# Reading an interface: a small binder against a TonB family protein

The target is a TonB family protein from Hymenobacter, and the sequence shown may be only one domain of it. The binder is a 93-residue miniprotein. Every structure and every result below comes from computation, not from an experiment.

Target sequence: MKHCSGCRYPVYKDGGVEGMLWAIGKNVRFPEHLQKDGKVFVQFTINEQGQVRNAVVKQGFRPDADSAAVRAVRLLGEFTPALDAQGRPIAVRQTVPVTFSLQ

Starting design: DIEIRVTKVENGDKKFLRFEVYIGPKDPDDPQYVYVSIPDIDDDFSEAEIETLLEVLIFLVREEVKKNGLIEDFDWEEIKERLKEKVEEVLKQ

Backbone model:
Amino acid sequence: MKHCSGCRYPVYKDGGVEGMLWAIGKNVRFPEHLQKDGKVFVQFTINEQGQVRNAVVKQGFRPDADSAAVRAVRLLGEFTPALDAQGRPIAVRQTVPVTFSLQ
Amino acid sequence: DIEIRVTKVENGDKKFLRFEVYIGPKDPDDPQYVYVSIPDIDDDFSEAEIETLLEVLIFLVREEVKKNGLIEDFDWEEIKERLKEKVEEVLKQ
Repeated sequence: MKHCSGCRYPVYKDGGVEGMLWAIGKNVRFPEHLQKDGKVFVQFTINEQGQVRNAVVKQGFRPDADSAAVRAVRLLGEFTPALDAQGRPIAVRQTVPVTFSLQ
Repeated sequence: DIEIRVTKVENGDKKFLRFEVYIGPKDPDDPQYVYVSIPDIDDDFSEAEIETLLEVLIFLVREEVKKNGLIEDFDWEEIKERLKEKVEEVLKQ
């Protein structure tokens, strides 16, 4: 387990977690013939510059939704980077769900 | 009412954190539960990852509350703190 006492957490610059999830929703292209709700969990890195890197599927739903989810995460804008105890930027791993809903 | 459980689940060599959120009945005459879980999260977390995960979970629970027509009068900061305590407890095992 990694411990980072005194660190600053990364924050999505355009509205924090809510803004991030809304941006993902706007970026995602729903696959054709979606017949049920599902979620894809995408794991990625926020680098020392606040940029999204290395997005991969952690838990999939279906292949076309998985691909759409990863691409939607890759299109995210910048985060404030995480900081260590000395205030230096550090890369950190994140995991977020991408929801596919029929409405 | 919201009931929150965080447990460590093992399947072979893989370890997962399981988050279970139960939201009480929408109607006293029609008891239903809304269930949310997040599987397949390894135990190699920084405090930054935990904080973001908790913020995401809170947002998702709030969206499920809205989707199911439940009243949003929960103390979300208290719920987040309860989640954080449960995660820390599980990770100390």

In its modelled pose, the starting design meets the target through strand 3, the loop after it, and helix 1. In the strand, binder Pro39 rests on target Phe41 and Gln59, and the backbone of binder Asp40 hydrogen-bonds to target Lys58. In the loop, binder Ile41 lies against Lys58, and the backbone of binder Asp44 bonds to target Arg93. Along helix 1, binder Glu49 forms a salt bridge with Arg93, Thr52 hydrogen-bonds to target Gln94, and Ala48 and Glu51 sit against target Tyr9. Further along, binder Glu55, Val56 and Phe59 cover a greasier patch that includes target Val17, Leu21 and Pro97.

Each variant below is compared with the parent sequence, meaning the best design so far.

## The loop and helix 1 beside Arg93

Problem 1. G24F puts a large aromatic ring in a loop, and D43K reverses a charge in the loop before helix 1. What happens?

Solution. The variant is predicted to bind more weakly, so the parent sequence stays. Neither binder Gly24 nor Asp43 has a steady target contact to lose, and the variant has no reliable modelled placement. One possible reason is that Lys43 adds positive charge near target Arg93, but the two changes cannot be separated.

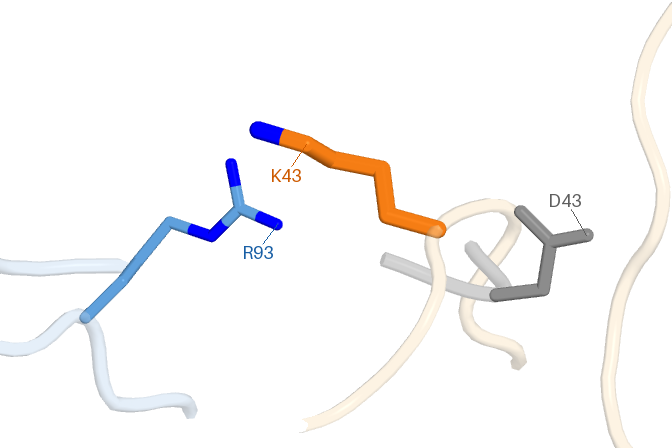
D43K, with the old side chain in gray, the new one in orange and target Arg93 in blue; the variant is laid onto the earlier design's pose. The close-ups each come from a single predicted structure, whose polar contacts are dashed; the description keeps to bonds found in a majority of the models.

Problem 2. I41A trims a loop side chain, E49Y and F59V alter two helix 1 positions, and K67E reverses a charge further along that helix. Does the interface tolerate all four?

Solution. Computed binding goes down, and none of the four is kept. In the parent sequence, Ile41 touches target Lys58, Glu49 pairs with target Arg93, and Phe59 covers target Glu18 and Leu21; Lys67 has no steady contact. The variant's pose is too uncertain to read. The loss of the negative charge facing Arg93 probably contributes, as may the smaller side chains at 41 and 59.

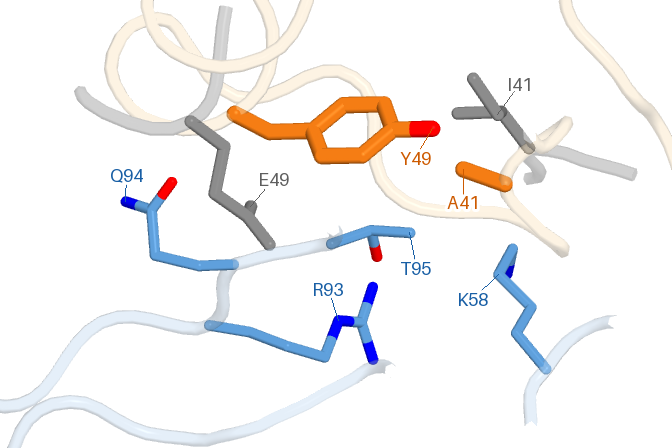
E49Y and I41A laid onto the earlier design's pose, with target Lys58, Arg93, Gln94 and Thr95.

Problem 3. T52L replaces a small polar residue in helix 1 with a greasy one, and K67R exchanges one positive residue for another. Is giving up the polar group costly?

Solution. The variant ranks better, and both changes are carried forward. Thr52 had hydrogen-bonded to target Gln94; Leu52 gives up that bond but touches target Pro10 as well as Gln94. The pose shifts, and binder Glu49 gains contact with target Val92. Arg67 ends up near target Lys39, a like charge, which looks unhelpful. The likelier source of the gain is Leu52 meeting Pro10, though the pair was tested together.

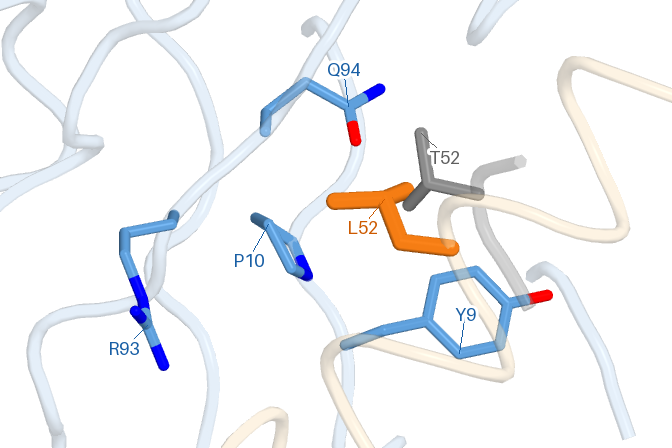
T52L, with target Tyr9, Pro10, Arg93 and Gln94.

## Strand 3 along Lys39, Phe41 and Gln59

Problem 4. I38K and D40E change two strand 3 residues, and L53F enlarges a greasy residue in helix 1. Do they move the prediction?

Solution. Hardly: the variant ranks level with the parent sequence, which is retained. Ile38 had touched target Phe41; at Lys38 the backbone bonds to target Gln59 instead. Glu40 also makes a backbone bond to Gln59, and Phe53 rests on target Thr95. Against this, binder Pro39 loses its contact with Gln59. Gains and losses may roughly cancel.

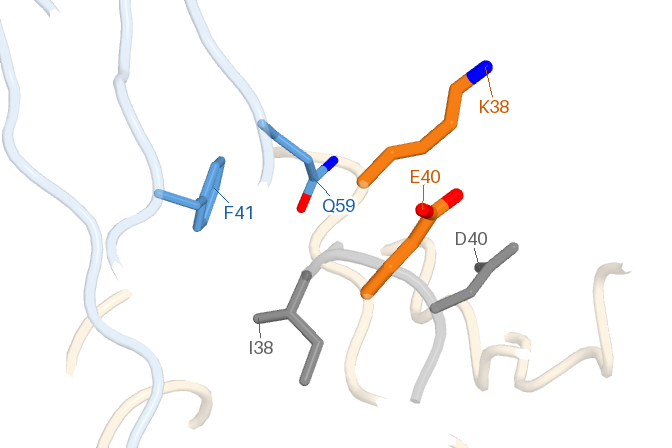
D40E and I38K, with target Phe41 and Gln59.

Problem 5. S37D and P39V alter strand 3, while E51F and L60E alter helix 1, one trading charge for an aromatic ring and the other trading grease for charge. What is the combined effect?

Solution. There is a large predicted gain, and all four changes join the parent sequence. Asp37 forms a salt bridge with target Lys39, and so does Glu60, which also hydrogen-bonds to target Thr99 and keeps the contact with Pro97 that Leu60 had. Phe51 stays against target Tyr9, now ring to ring. Val39 keeps Phe41 but gives up Lys58 and Gln59. Two new acids facing a lysine plausibly help, yet no single change can claim the gain.

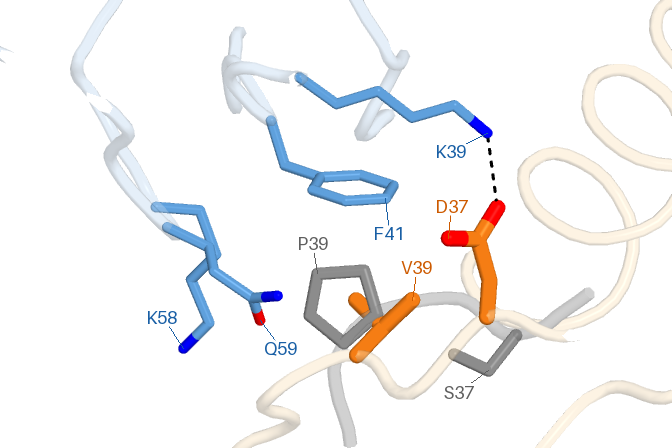
P39V and S37D, with target Lys39, Phe41, Lys58 and Gln59.

Problem 6. D40W and E49F each replace an acid with a bulky aromatic residue, one in strand 3 and one in helix 1. Can size make up for charge?

Solution. Not in this prediction: the modelled interaction gets much weaker, and the parent sequence stands. Its Asp40 lies against target Lys58, with a backbone bond to Gln59, and its Glu49 pairs with target Arg93. No trustworthy pose emerges for the variant. Both positions face positive residues, so losing two negative charges is a reasonable suspect.

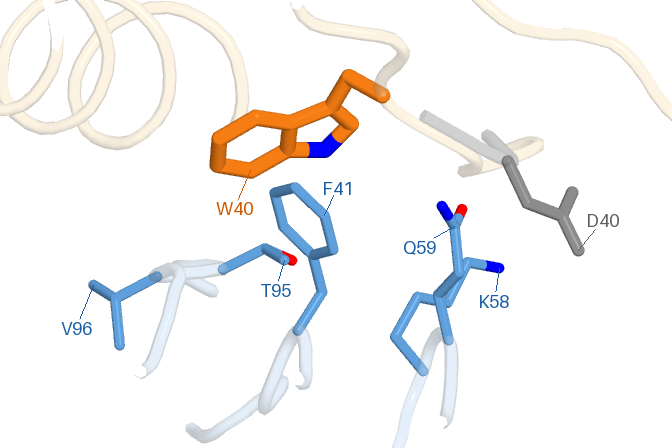
D40W laid onto the earlier design's pose, with target Phe41, Lys58, Gln59, Thr95 and Val96.

## Where the loop runs into helix 1

Problem 7. D42E lengthens a loop acid, D44K reverses a charge nearby, and L52F enlarges a greasy helix 1 residue. How does the interface respond?

Solution. Computed binding goes down sharply, and nothing is kept. Asp42 had a salt bridge with target Lys58, and Asp44 had one with target Arg93. Lys44 now sits against Lys58, like charge beside like charge. Phe52 leaves target Tyr9 and Pro10 for Val17, Met20 and Val96 as the pose shifts, and binder Glu49 pairs with Lys58 rather than Arg93. The lost charge pairing at Arg93 probably matters, though three changes are mixed here.

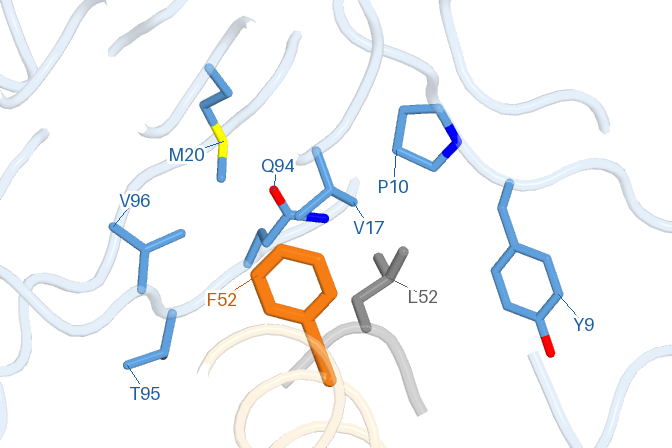
L52F, with target Tyr9, Pro10, Val17, Met20, Gln94, Thr95 and Val96.

Problem 8. D42E appears again, now with L52K, which puts a charge at a greasy helix 1 position, and E55A, which shortens a side chain one turn on. Does this combination fare differently?

Solution. It too ranks far worse, and the parent sequence is unchanged. That sequence has Leu52 against target Tyr9, Pro10 and Gln94, and Glu55 against target Val17. The variant gives no dependable pose. A charged lysine is likely a poor match for the Tyr9 and Pro10 surface, but the other two changes may share the blame.

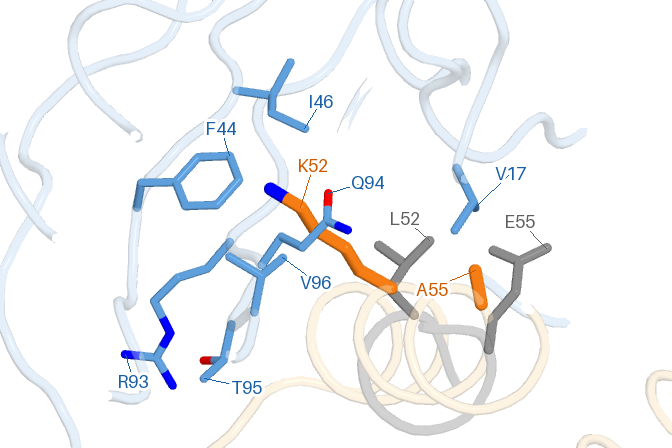
L52K and E55A laid onto the earlier design's pose, with target Val17, Phe44, Ile46, Arg93, Gln94, Thr95 and Val96.

Problem 9. D40E lengthens a strand 3 acid, D43K returns in the loop, and E55K reverses a charge in helix 1. What does the trio do?

Solution. The variant is predicted to bind more tightly, and all three changes are carried forward. Glu40 still touches target Lys58 but loses the backbone bond to Gln59. Lys43 has no steady target contact, and Lys55 remains on target Val17 just as Glu55 did. Binder Glu49 regains contact with target Val92. These small differences do not really explain the gain.

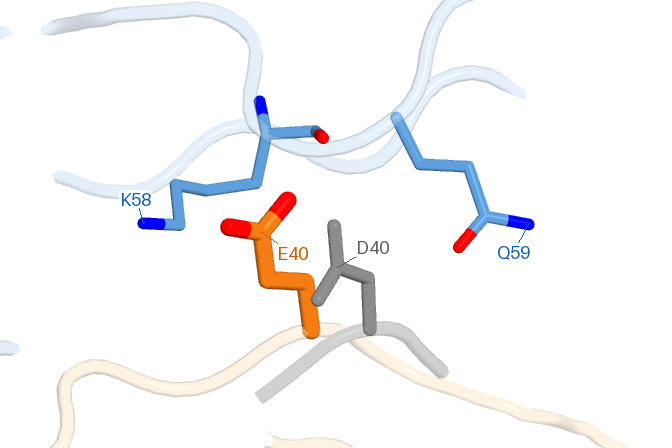
D40E, with target Lys58 and Gln59.

## Helix 2, and the faces of strand 3 and helix 1

Problem 10. V65T makes a helix 1 residue polar, and E88M swaps a helix 2 acid for a greasy residue. Does either matter?

Solution. Together they bring a large predicted loss, so the parent sequence remains. Residue 65 has no steady target contact before or after. Glu88 had rested on target Met1, and Met88 does not. The pose also shifts: binder Phe45 loses target Gln43 and Arg93, and Glu49 loses Val92. Those wider losses fit the drop, but which change causes them is unclear.

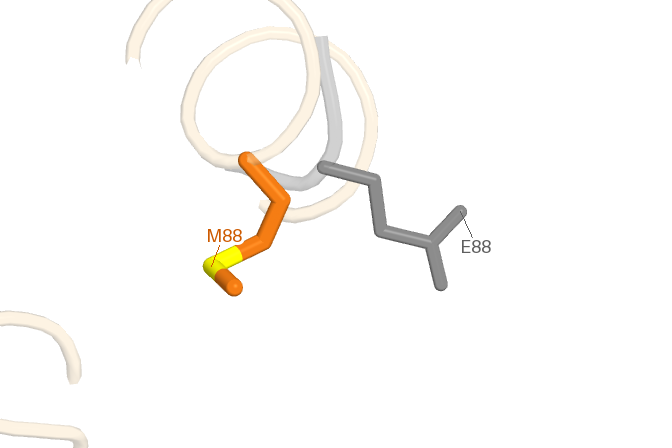
E88M, with the old binder laid onto the new pose; no target residue is close enough to be drawn.

Problem 11. D42S removes a loop charge, F51Y adds a hydroxyl to a helix 1 ring, and L53D and F59E turn two greasy helix 1 residues acidic. What is the result?

Solution. The variant ranks far worse, and none of it is kept. Asp42 had paired with target Lys58 and Arg93 and hydrogen-bonded to Gln43; Phe51 had lain on target Tyr9, Leu53 on Thr95, and Phe59 on Val17, Glu18 and Leu21. The variant's pose cannot be trusted. A likely contributor is Glu59, an acid placed among greasy residues and beside the target's own Glu18.

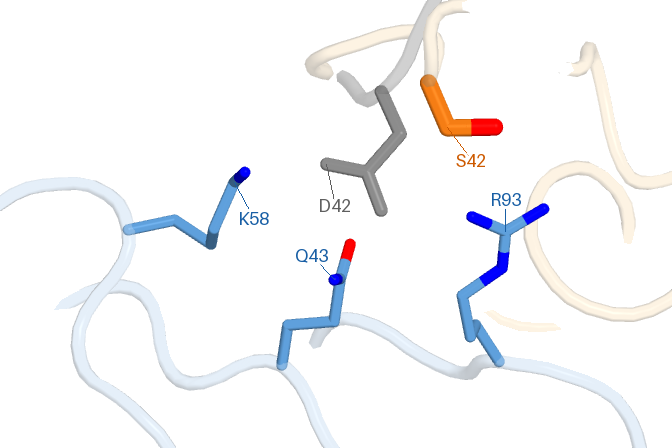
D42S laid onto the earlier design's pose, with target Gln43, Lys58 and Arg93.

Problem 12. I38E puts an acid in strand 3, and N68R adds a positive charge near the end of helix 1. How does the prediction change?

Solution. It falls a long way, and the parent sequence holds. The backbone at 38 still bonds to target Gln59, and residue 68 has no steady target contact either way. The losses appear elsewhere: binder Asp37 leaves target Phe41, Glu40 leaves Lys58, and Asp42 drops its hydrogen bond to Gln43. The shifted pose fits the result, but the direct contacts at 38 and 68 do not explain it.

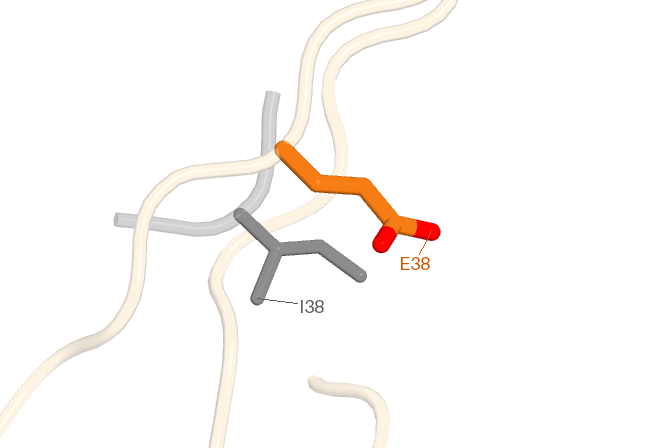
I38E; no target residue is close enough to be drawn.

Problem 13. E40S removes a strand 3 acid, F51L replaces a helix 1 ring with a smaller greasy side chain, and K84V and E88L make two helix 2 positions greasy. Can the design absorb all this?

Solution. The modelled interaction gets far weaker, and the parent sequence is kept. It has Glu40 against target Lys58, Phe51 against Tyr9 and Glu88 against Met1, while Lys84 has no steady contact. With no reliable pose for the variant, the cause stays open; losing the acid near Lys58 and the ring on Tyr9 are both plausible parts of it.

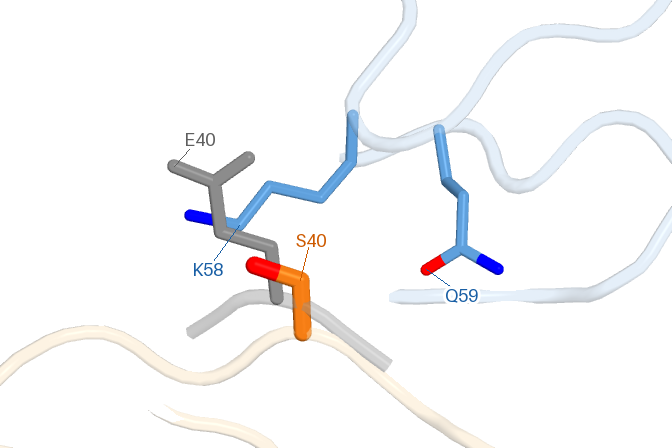
E40S, with target Lys58 and Gln59.

## Away from the contact face, and back to Arg93

Problem 14. I50V trims a helix 1 residue, while K80F and K92S remove two positive charges from helix 2. None of the three positions has a steady target contact. Does that make them neutral?

Solution. No: computed binding goes down, and the parent sequence stays. Binder Phe45 loses target Gln43 and Arg93, and Glu49 loses Val92, while binder Arg62 gains a salt bridge with target Glu18. The effect must be indirect, and the contacts do not show how it arises.

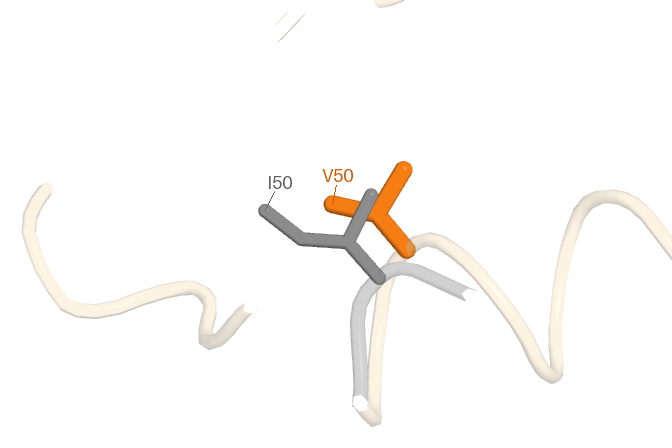
I50V; no target residue is close enough to be drawn.

Problem 15. P28T alters a distant loop, I38E comes back in strand 3, and D44E lengthens the loop acid by one carbon. What follows?

Solution. The variant is predicted to bind more weakly, and no change is kept. Residue 28 has no steady target contact, and the backbone bond from 38 to target Gln59 survives. Asp44, however, had both a backbone bond and a salt bridge to target Arg93, and Glu44 keeps only a light touch. Binder Asp42 also loses Gln43 and Lys58. The longer acid seems to suit this spot less well, though it was not tested alone.

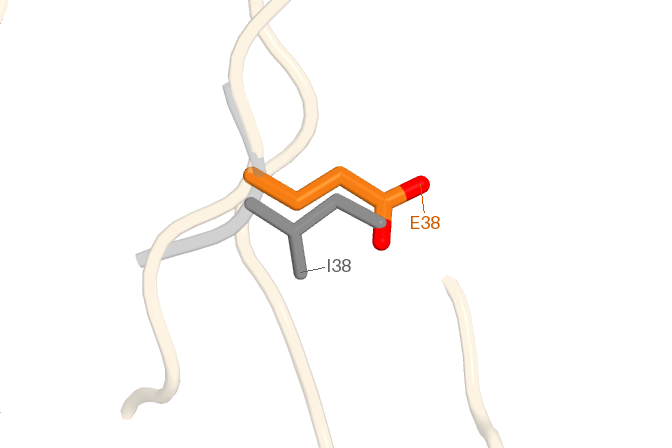
I38E; no target residue is close enough to be drawn.

Problem 16. E49D shortens a helix 1 acid, F51Y adds a hydroxyl, and F59W enlarges an aromatic residue. All three are conservative on paper. Are they in the model?

Solution. Far from it: there is a large predicted loss, and the parent sequence stands. Its Glu49 has a salt bridge and a hydrogen bond to the backbone of target Arg93, and it touches Val92; Phe51 covers Tyr9, and Phe59 covers Val17, Glu18 and Leu21. The variant's placement is unreliable. Asp49 keeps the charge but is shorter, so it may not reach as well.

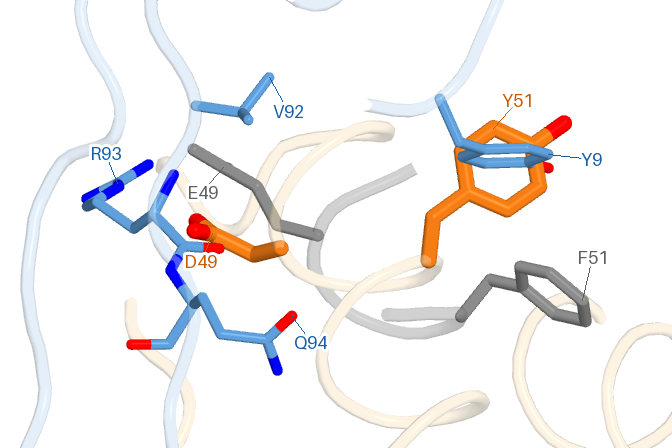
E49D and F51Y laid onto the earlier design's pose, with target Tyr9, Val92, Arg93 and Gln94.

## The outer strand, Tyr9 and the loop acid

Problem 17. Q32L makes a strand 3 residue greasy, and E88M returns in helix 2. What does the prediction say?

Solution. The variant ranks far worse, leaving the parent sequence in place. Gln32 has no steady target contact, while Glu88 rests on target Met1. No clear pose is available, so the contacts cannot explain the size of the drop.

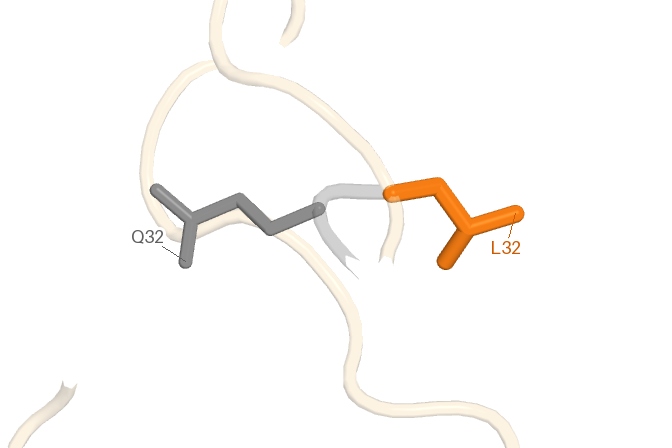
Q32L laid onto the earlier design's pose; no target residue is close enough to be drawn.

Problem 18. K26D reverses a loop charge, A48S adds a hydroxyl in helix 1, and F51E puts an acid where a ring had been. Is the new polarity welcome?

Solution. Computed binding drops steeply, and the parent sequence is retained. Ser48 stays on target Tyr9 and gains a hydrogen bond to Gln94, and Glu51 still touches Tyr9, but the pose shifts. Binder Asp37 loses Phe41, Glu40 loses Lys58, and Asp42 loses its bond to Gln43. An acid is probably a poorer partner than a ring for Tyr9, although residue 26, which has no steady contact, changed too.

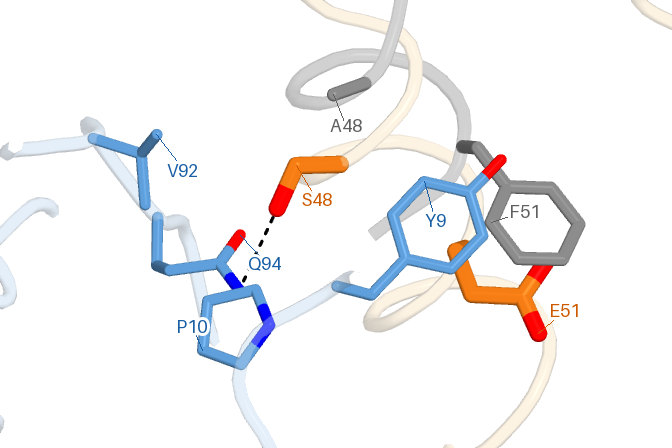
A48S and F51E, with target Tyr9, Pro10, Val92 and Gln94.

Problem 19. D44E is tried again in the loop, this time with V61G, which places a flexible glycine within helix 1. Does the helix tolerate it?

Solution. The variant is predicted to bind much more weakly, and the parent sequence is unchanged. Asp44 contacts target Arg93 through both backbone and side chain; Val61 has no steady target contact. The pose is unreliable. Glycine tends to loosen helices, which may add to the cost of altering Asp44.

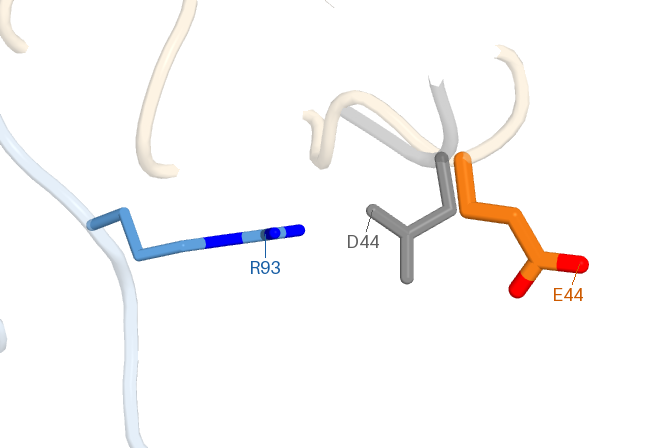
D44E laid onto the earlier design's pose, with target Arg93.

## The whole interface

The best design overall is the variant from Problem 9. It carries S37D, P39V, D40E, D43K, E51F, T52L, E55K, L60E and K67R, and it ranks far better than the starting design.

Final design: DIEIRVTKVENGDKKFLRFEVYIGPKDPDDPQYVYVDIVEIDKDFSEAEIFLLLKVLIFEVREEVKRNGLIEDFDWEEIKERLKEKVEEVLKQ

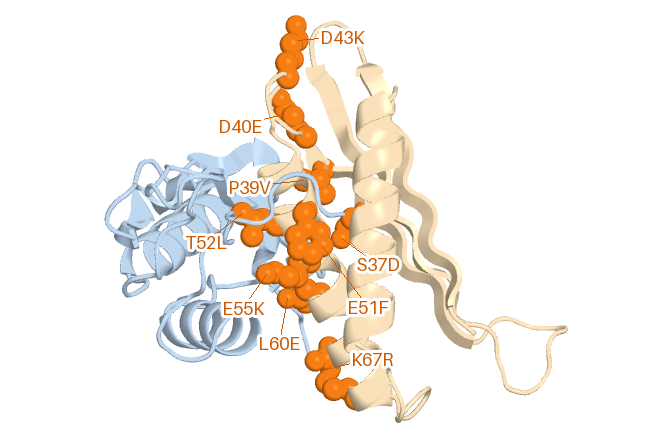
The whole final complex, with the target in pale blue, the binder in pale orange and the side chains that differ from the start as orange spheres.

## What this target wants from a binder

The predictions favor acids facing the target's positive residues. Binder Asp37 serves Lys39, Glu40 serves Lys58, Asp42 serves Lys58 and Arg93, and Asp44 and Glu49 serve Arg93. At 42, 44 and 49, every replacement tried came with a predicted loss, even when the charge was kept and only the length changed. At 40, Glu is in the best design, while Trp and Ser appeared in much weaker variants.

They also favor greasy or aromatic side chains in the middle of helix 1. Phe51 suits Tyr9, Leu52 suits Tyr9 and Pro10, and Phe59 suits the patch of Val17, Glu18 and Leu21. Variants with Tyr, Leu or Glu at 51, Phe or Lys at 52, or Val, Glu or Trp at 59 all ranked worse. Position 53 is less settled: Phe was part of a neutral variant, Asp part of a much weaker one.

Some advice is looser. Glu88 is best left alone, since greasy replacements went with large losses each time, always beside other changes. Lys43 appeared in both a weaker and a stronger variant, so its effect depends on its company. Positions without target contact are not automatically safe to change. Because nearly every variant combined several changes, these are leanings, best checked one change at a time.